The site on this target, a TfoX domain-containing protein from Actinomycetes, poses a problem of mixed chemistry. Its strands and loops put greasy methionines and aromatic rings beside arginines and a lysine, and an 83-residue helical minibinder must accommodate both. All structures and binding effects described here come from a predictive model, with no laboratory measurement behind them.

Target sequence: MAFDAELAERVRDVLGPRAGLAEKRMFSGLAFLLDGNMVCAVMSRGLMLRVGPDAYPTAIIQDGVSPFEMRGRAMNGWVLVDPAAVAGTDALIDWLDQGVRFAGGLPPGGTAKKKASRRTARGAAS

Starting binder: HVNYSIDEVVEFGTNFAASNFERTRAKLGIEDKDEVIEVVIKKAYHAIGDTLEEDGAPPLDMDQLIEVFSRIQDRLRAKYGLN

The predicted pose of the binder on its target:
């Protein structure tokens, strides 16, 4: 299994249904986006979560939370939350709420914003 | 230093993944083309990362990665007749 399907179901239950919520596969994980801005992703290692640069210092000192790294580089404002740290429903809700608050404060996401004609025009050709 | 546009990264990743498609399909015995695409996109992710590091280009942030790999997936699905 490329990602934790049980955790993905729990995340889906907490976040949805919600206007603007979408799911997208990426890097063997399942990302959840709000109005085109990623809130979190469920991966095999746990819950990747966007808390943003302001909340990041407080988040990474919590038990079971570490900087999210890709190819050895920490992704600024992103944390990895261990499965044990979100095993309880209340803990999962609290962490996801942080991600929703951050993403909800952003303008519509890059993919939605970049709705440029490229994909639609190319796909409509025939 | 080298600076890649998102379009260039998408093109590189798509070509890399496509060049690996049939070998991956045959080697793993996977009949579902979407499953093959998922595997070759992972290979492309690593190739993109290696190329950016080797050339001293800035790494992609998560929003850029999401855009890049969504677009690569769309192109591969179109190439292999899935949409």
């Amino acid at each position: 299994m490329a990602f934790d399907a049980e955790l993905a179901e729990r995340v889906r239950d907490v976040l949805g249904p919600r206007a603007g919520l979408a799911e997208k596969r990426m890097f063997s994980g399942l990302a959840f986006l709000l109005d085109g801005n990623m809130v979190c992703a469920v991966m095999s290692r746990g819950l990747m979560l966007r808390v943003g640069p302001d909340a990041y210092p407080t988040a990474i000192i919590q038990d079971g939370v570490s900087p999210f790294e890709m190819r050895g580089r920490a992704m600024n404002g992103w944390v990895l939350v261990d499965p044990a740290a979100v095993a309880g429903t209340d803990a999962l809700i609290d962490w996801l709420d942080q991600g929703v608050r951050f993403a909800g404060g952003l303008p519509p996401g890059g993919t939605a914003k970049k709705k440029a004609s490229r994909r639609t025009a190319r796909g409509a050709a025939s | 230093h080298v600076n890649y546009s998102i379009d260039e990264v998408v093109e590189f990743g798509t070509n890399f993944a496509a060049s690996n498609f049939e070998r991956t399909r045959a080697k793993l015995g996977i009949e579902d083309k979407d499953e093959v695409i998922e595997v070759v996109i992972k290979k492309a992710y690593h190739a993109i990362g290696d190329t950016l590091e080797e050339d001293g280009a800035p790494p992609l942030d998560m929003d850029q990665l999401i855009e890049v790999f969504s677009r690569i997936q769309d192109r591969l699905r179109a190439k292999y007749g899935l949409n």

The binder presents helix 2, helix 3 and the loop between them to the site. Each mutant is made from, and compared with, the parent sequence, meaning the best design so far.

## Phe69→Gln + Asp74→Glu

In binder helix 3, Phe69 grazes target Phe27, while Asp74 has no stable partner. The mutant is disfavored by the calculation, which finds no reliable pose for it. Losing a ring beside Phe27 may hurt, but the two changes cannot be separated.

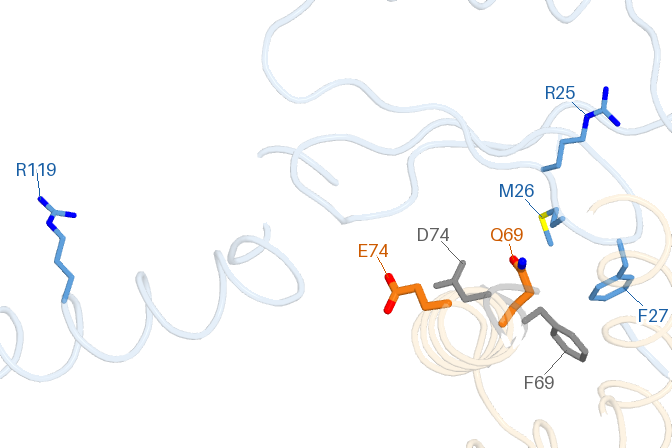
Phe69→Gln + Asp74→Glu near target Arg25, Met26 and Phe27, with old side chains gray, new ones orange and target residues blue. Only one of the repeated predictions is pictured each time, with dashes for its possible hydrogen bonds; the discussion ignores those that don't recur across predictions.

## Pro59→Leu

Pro59, in the binder's loop, rests against target Arg73. The calculation is essentially indifferent to this change, so the parent sequence stays. Leucine makes the same contact, suggesting that either nonpolar side chain can lie along the arginine.

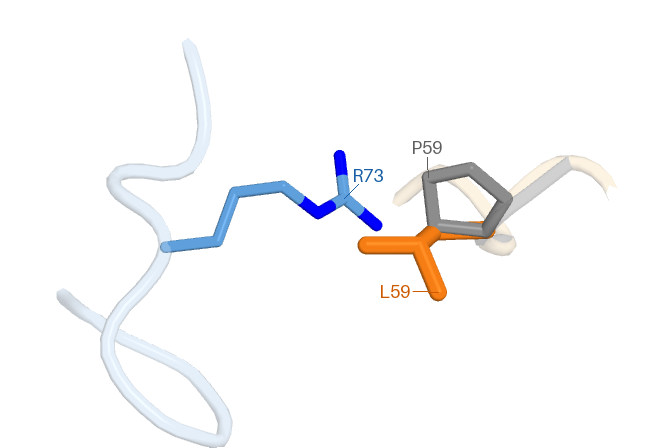
Pro59→Leu beside target Arg73, with the parent overlaid on the mutant's pose.

## Ile6→Tyr + Ile66→Ala

Binder Ile6, in helix 1, has no steady target contact, whereas Ile66 in helix 3 packs against target Met26 and Met38. The calculation disfavors the pair. Tyr6 finds no partner, and Ala66 hardly reaches the methionines. Binder Asp63 gains a hydrogen bond to the Met38 backbone, but binder Ser70 loses one to target Lys24. Poorer filling at position 66 is a likely cause, though Tyr6 could also disturb the binder's fold.

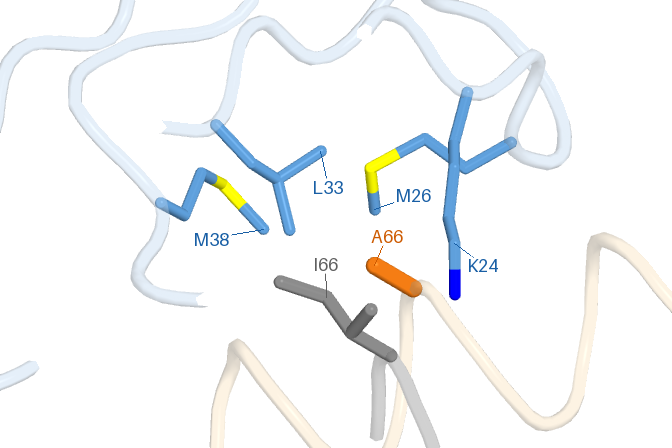
Ile66→Ala among target Lys24, Met26, Leu33 and Met38.

## Phe69→Tyr

Binder Phe69 makes only glancing contact with target Phe27. Adding a hydroxyl is favored by the calculation, and this mutant becomes the parent sequence. Tyr69 packs against target Met26 and Phe27 and hydrogen-bonds to the Phe27 backbone, so it probably seats the ring better. Elsewhere, binder Glu38 trades its salt bridge with target Arg25 for packing, and binder Met62 and Ser70 lose their packing on target Met70 and Lys24, respectively.

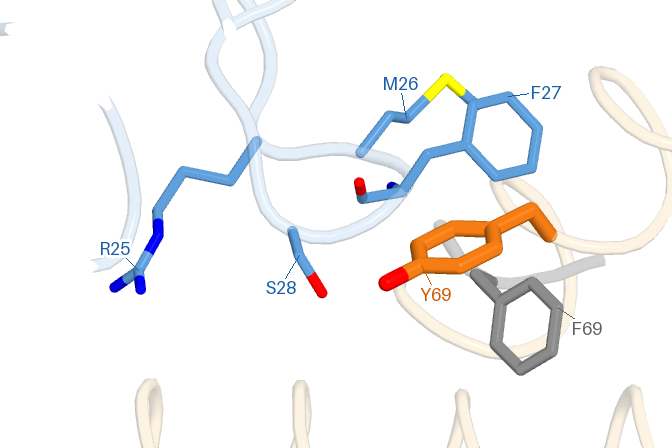
Phe69→Tyr beside target Arg25, Met26, Phe27 and Ser28.

## Asp74→Pro

In the current parent sequence, Asp74 of helix 3 forms a salt bridge with target Lys24. Proline here is strongly disfavored, and no dependable pose emerges. It removes the charge and lacks the backbone NH that a helix needs, and either could explain the result.

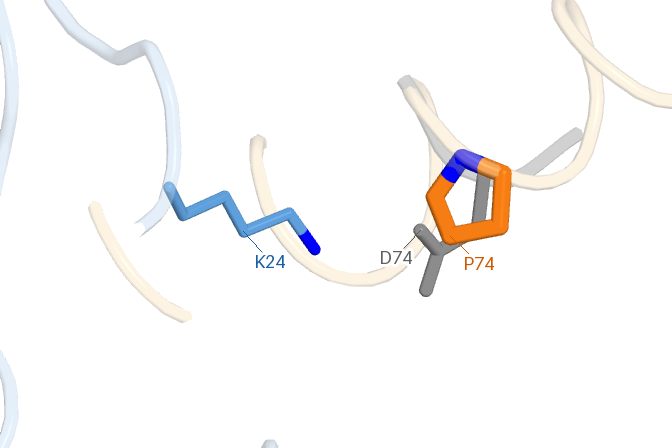
Asp74→Pro near target Lys24, overlaid on the parent's pose.

## Glu38→Trp

Glu38, in binder helix 2, lies against target Arg25. The calculation comes out heavily against the mutant. Trp38 reaches target Met1, Arg25 and Phe27, but binder Met62 and Ile66 lose Phe27, and binder Leu65 loses target Met70. The large ring seems to gain its contacts at the expense of helix 3, and it also removes a negative charge beside an arginine.

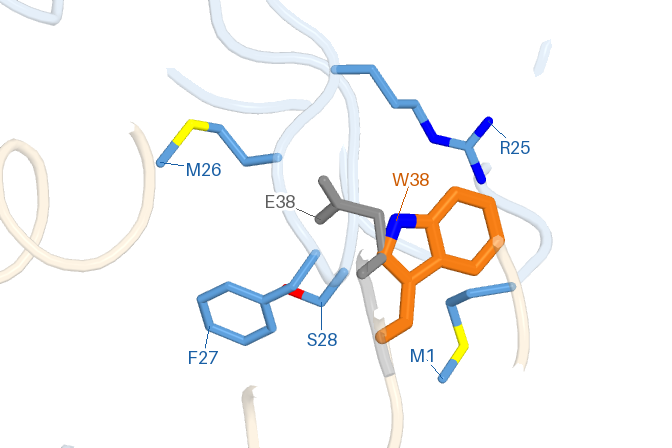
Glu38→Trp with target Met1, Arg25 and Phe27.

## His46→Phe + Gln73→Tyr

Binder His46, in helix 2, hydrogen-bonds to target Arg71, and Gln73, in helix 3, to the backbone of target Arg25. Together the changes are strongly disfavored. Phe46 merely packs against Arg71, Tyr73 has no lasting contact, and binder Glu38 and Leu65 lose packing. Giving up hydrogen bonds on both helices is a plausible cause, with each change's share unknown.

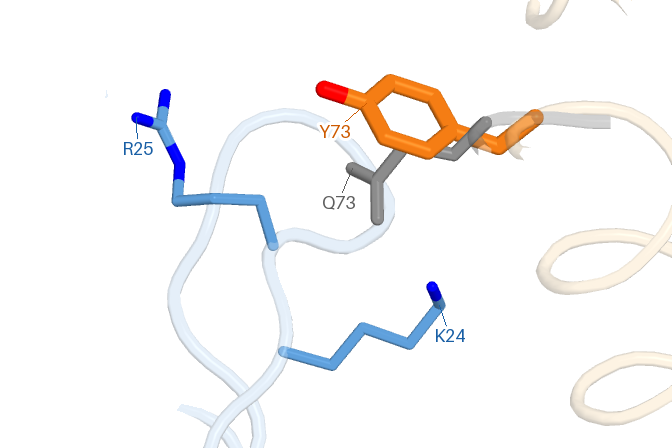
Gln73→Tyr near target Lys24 and Arg25.

## Glu38→Arg + Tyr45→Lys

On binder helix 2, Glu38 leans on target Arg25 and Tyr45 on target Met70. This mutant is disfavored by a wide margin and cannot be placed with confidence. Both changes add positive charge facing an arginine-rich surface, so repulsion is a reasonable inference.

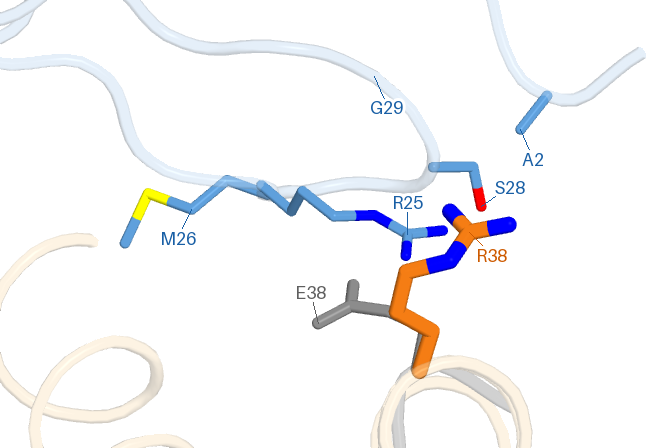
Glu38→Arg near target Arg25, Met26 and Ser28, overlaid on the parent's pose.

## Leu60→Glu + Ile66→Ala

Binder Leu60, in the loop, brushes target Arg73 and Met75, while Ile66 now nestles among target Met26, Phe27, Met38 and Trp78. The calculation strongly disfavors the combination and yields no trustworthy pose. Alanine probably leaves that hydrophobic patch underfilled, as in the earlier Ala66 mutant, although neither tests it alone.

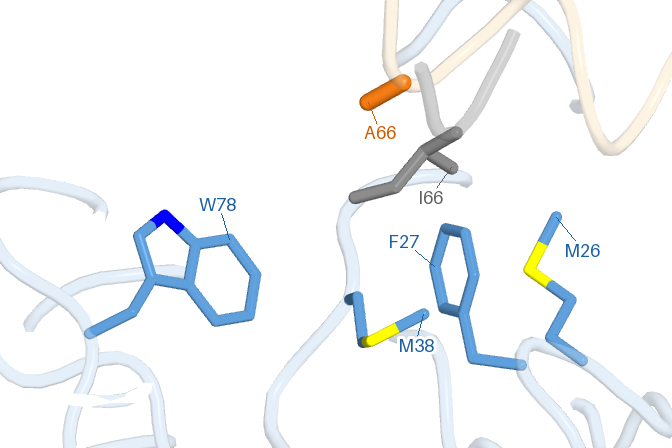
Ile66→Ala among target Met26, Phe27, Met38 and Trp78, overlaid on the parent's pose.

## Lys42→Asp + Tyr45→Met

In binder helix 2, Lys42 just reaches target Ser28, and Tyr45 packs against target Met70. The calculation favors the pair, and both changes pass into the parent sequence. The contacts do not explain why: Asp42 still only skims Ser28, Met45 has no steady partner, and binder Tyr69 loses its hydrogen bond to the target backbone. Swapping a positive charge for a negative one may suit the basic site, but neither change can be credited alone.

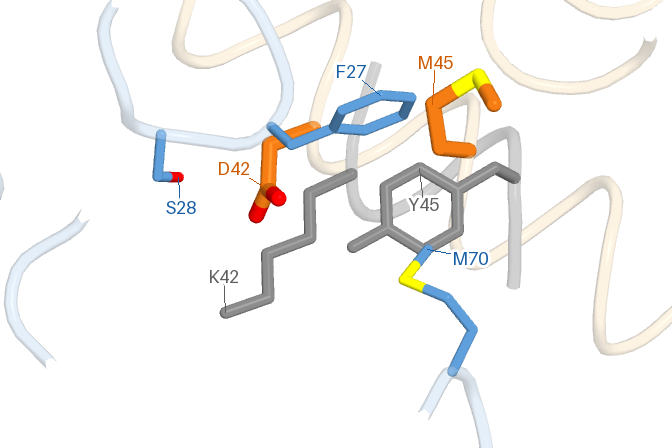
Lys42→Asp + Tyr45→Met near target Phe27, Ser28 and Met70.

## Glu38→Gln + Met62→Gln

Binder Glu38 rests on target Arg25, and Met62 of helix 3 sits among target Phe27, Met48, Met75 and Trp78. The mutant is sharply disfavored, with no credible pose. Glutamine is close to methionine in size, but burying its amide among nonpolar groups is probably costly. The lost charge at position 38 may add to this.

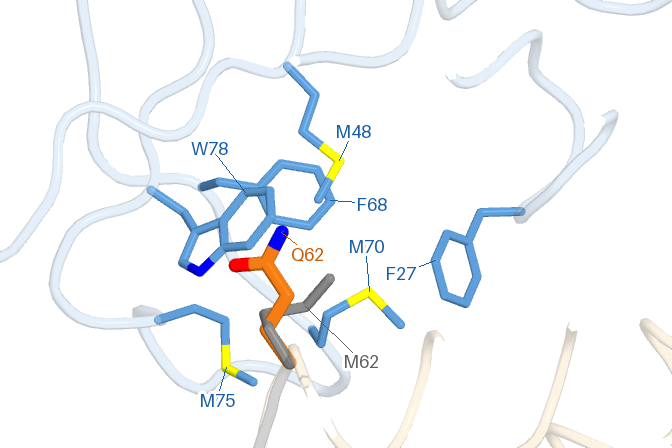
Met62→Gln among target Phe27, Met48, Met75 and Trp78, overlaid on the parent's pose.

## Pro59→Asp + Leu60→Glu

In the binder's loop, Pro59 packs against target Arg73, and Leu60 lightly touches Arg73 and Met75. These changes are disfavored by the calculation. Neither acid finds a steady partner and the pose shifts, separating binder Glu35 from target Arg25 and binder Leu65 from target Met70. Negative charge is evidently not useful everywhere, and this loop may need nonpolar contact.

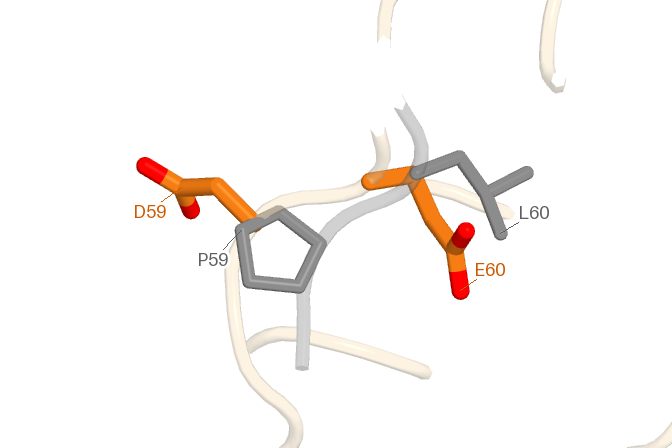
Pro59→Asp + Leu60→Glu, with the parent overlaid on the mutant's pose.

## Tyr69→Gln

Binder Tyr69 lies against target Met26 and Phe27. The calculation strongly disfavors glutamine in its place. Gln69 keeps the Met26 contact and hydrogen-bonds to the Phe27 backbone, but no longer packs against Phe27. Target Arg25 also switches its salt bridge from binder Glu35 to Glu38. A hydrogen bond apparently cannot substitute for the ring, which fits the earlier Gln69 mutant too.

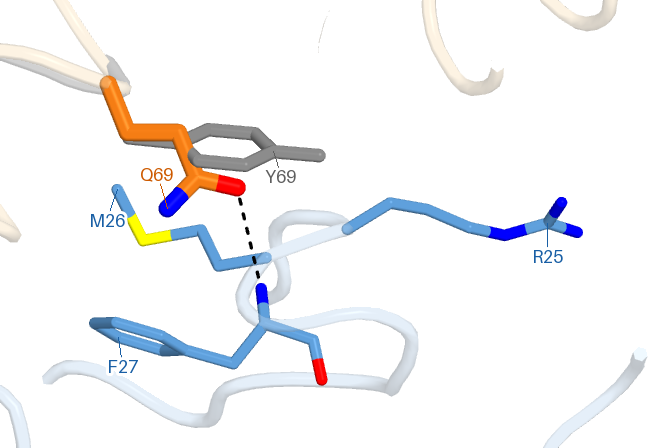
Tyr69→Gln beside target Arg25, Met26 and Phe27.

## His46→Val

In this parent sequence, His46 of helix 2 has only marginal contact with target Arg71. The mutant is neither favored nor disfavored to any real extent, and is not kept. Val46 forms a backbone hydrogen bond with Arg71, binder Asp42 gains a hydrogen bond to target Ser28, and binder Glu38 replaces Glu35 in the salt bridge to target Arg25. The histidine side chain seems dispensable here.

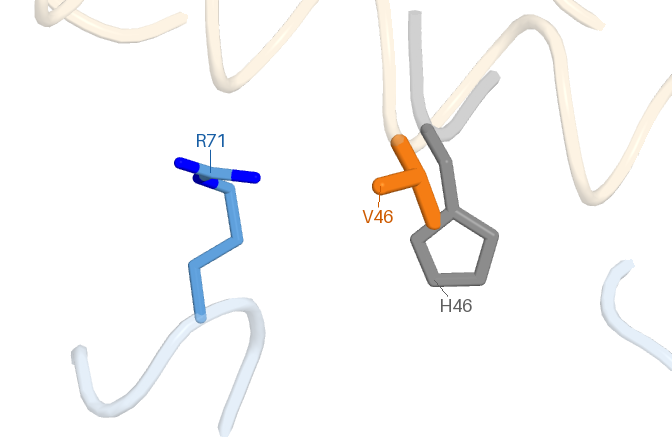
His46→Val beside target Arg71.

## Glu35→Arg + Met62→Glu

Glu35, in binder helix 2, forms a salt bridge with target Arg25, while Met62 fills the pocket lined by target Phe27, Met48, Met75 and Trp78. The pair is heavily disfavored, and the model settles on no convincing pose. One change would set like charges together and the other would bury a carboxylate, so either could be responsible.

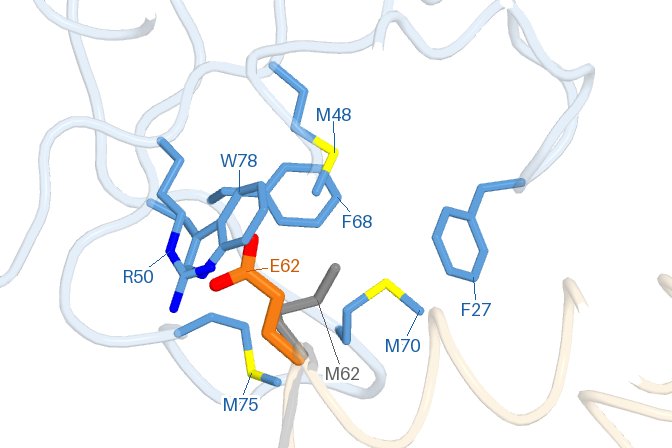
Met62→Glu near target Phe27, Met48, Arg50, Met75 and Trp78, overlaid on the parent's pose.

## Glu53→Arg + Asp63→Ala

Binder Glu53, in helix 2, pairs with target Arg71, and Asp63, in helix 3, with target Arg50. The calculation strongly disfavors this mutant. Arg53 brings a positive charge close to Arg71, and Ala63 has no steady contact. Lost salt bridges and added repulsion likely combine, in proportions that cannot be told apart.

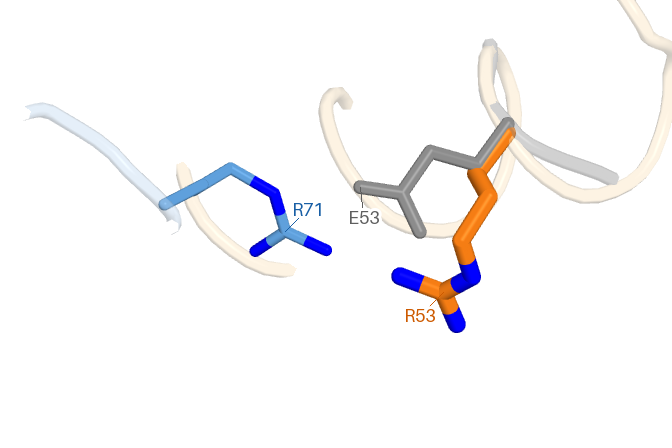
Glu53→Arg beside target Arg71.

## Met62→Tyr

Binder Met62 packs between target Phe27, Met48, Met75 and Trp78. Tyrosine is disfavored by a large margin, leaving the pose uncertain. A rigid ring with a polar tip probably cannot adapt to this pocket as a flexible methionine does.

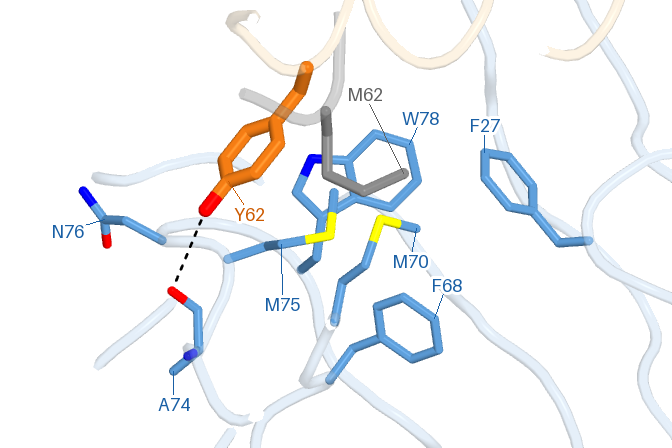
Met62→Tyr near target Phe27, Phe68, Met70, Met75 and Trp78.

## Met62→Glu

Here binder Met62, in the same pocket of target methionines and aromatic rings, is the only residue changed. The calculation strongly disfavors glutamate and again gives no reliable pose. The likely cost is stripping water from a charge in nonpolar surroundings. This change is therefore sufficient to account for the outcome of Glu35→Arg + Met62→Glu, which says little about position 35.

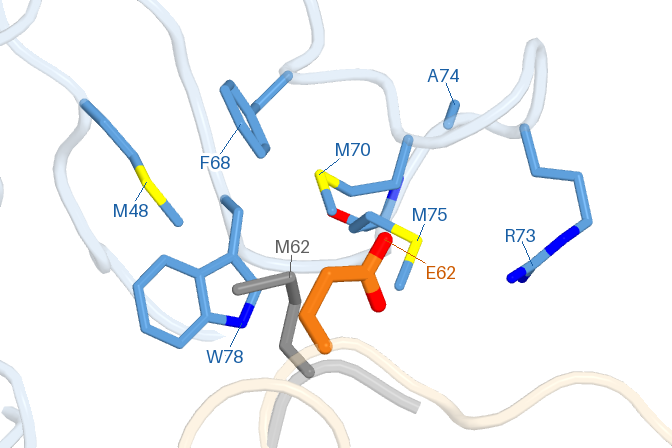
Met62→Glu near target Met48, Phe68, Met70, Met75 and Trp78, overlaid on the parent's pose.

## What the target wants

The best design carries Lys42→Asp + Tyr45→Met + Phe69→Tyr. The calculation favors it strongly over the starting binder and predicts its interface with confidence.

Final binder: HVNYSIDEVVEFGTNFAASNFERTRAKLGIEDKDEVIEVVIDKAMHAIGDTLEEDGAPPLDMDQLIEVYSRIQDRLRAKYGLN

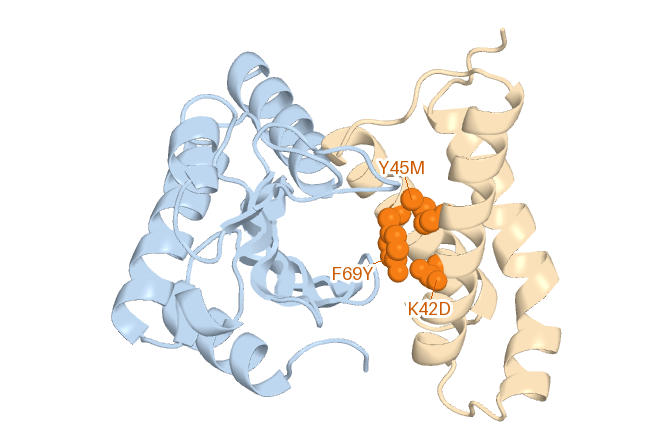
The final complex, with the target pale blue, the binder pale orange and side chains that differ from the start as orange spheres.

The predictions favor a hydrophobic center supplied by binder helix 3. Position 62 suits a flexible nonpolar side chain, with methionine preferred over tyrosine or glutamate. Position 66 appears to need the bulk of isoleucine, and Leu65 adds packing against target Phe27 and Met70. Position 69 suits an aromatic ring against target Met26 and Phe27, with tyrosine the best of those tried.

Around this center, the favored design meets the target's positive charges with acids: binder Glu35 with Arg25, Asp50 and Glu53 with Arg71, Asp63 with Arg50, and Asp74 with Lys24. Binder Ser70 and Gln73 add hydrogen bonds to target Lys24 and the Arg25 backbone. Most of these are not tested individually. Binder position 59 tolerates leucine and position 46 valine, while Asp42 and Met45 are supported only as a pair.

The predictions argue against polar or undersized side chains in the center, positive charges facing the target's arginines, tryptophan at binder position 38, proline at 74, and acids at 59 and 60 together.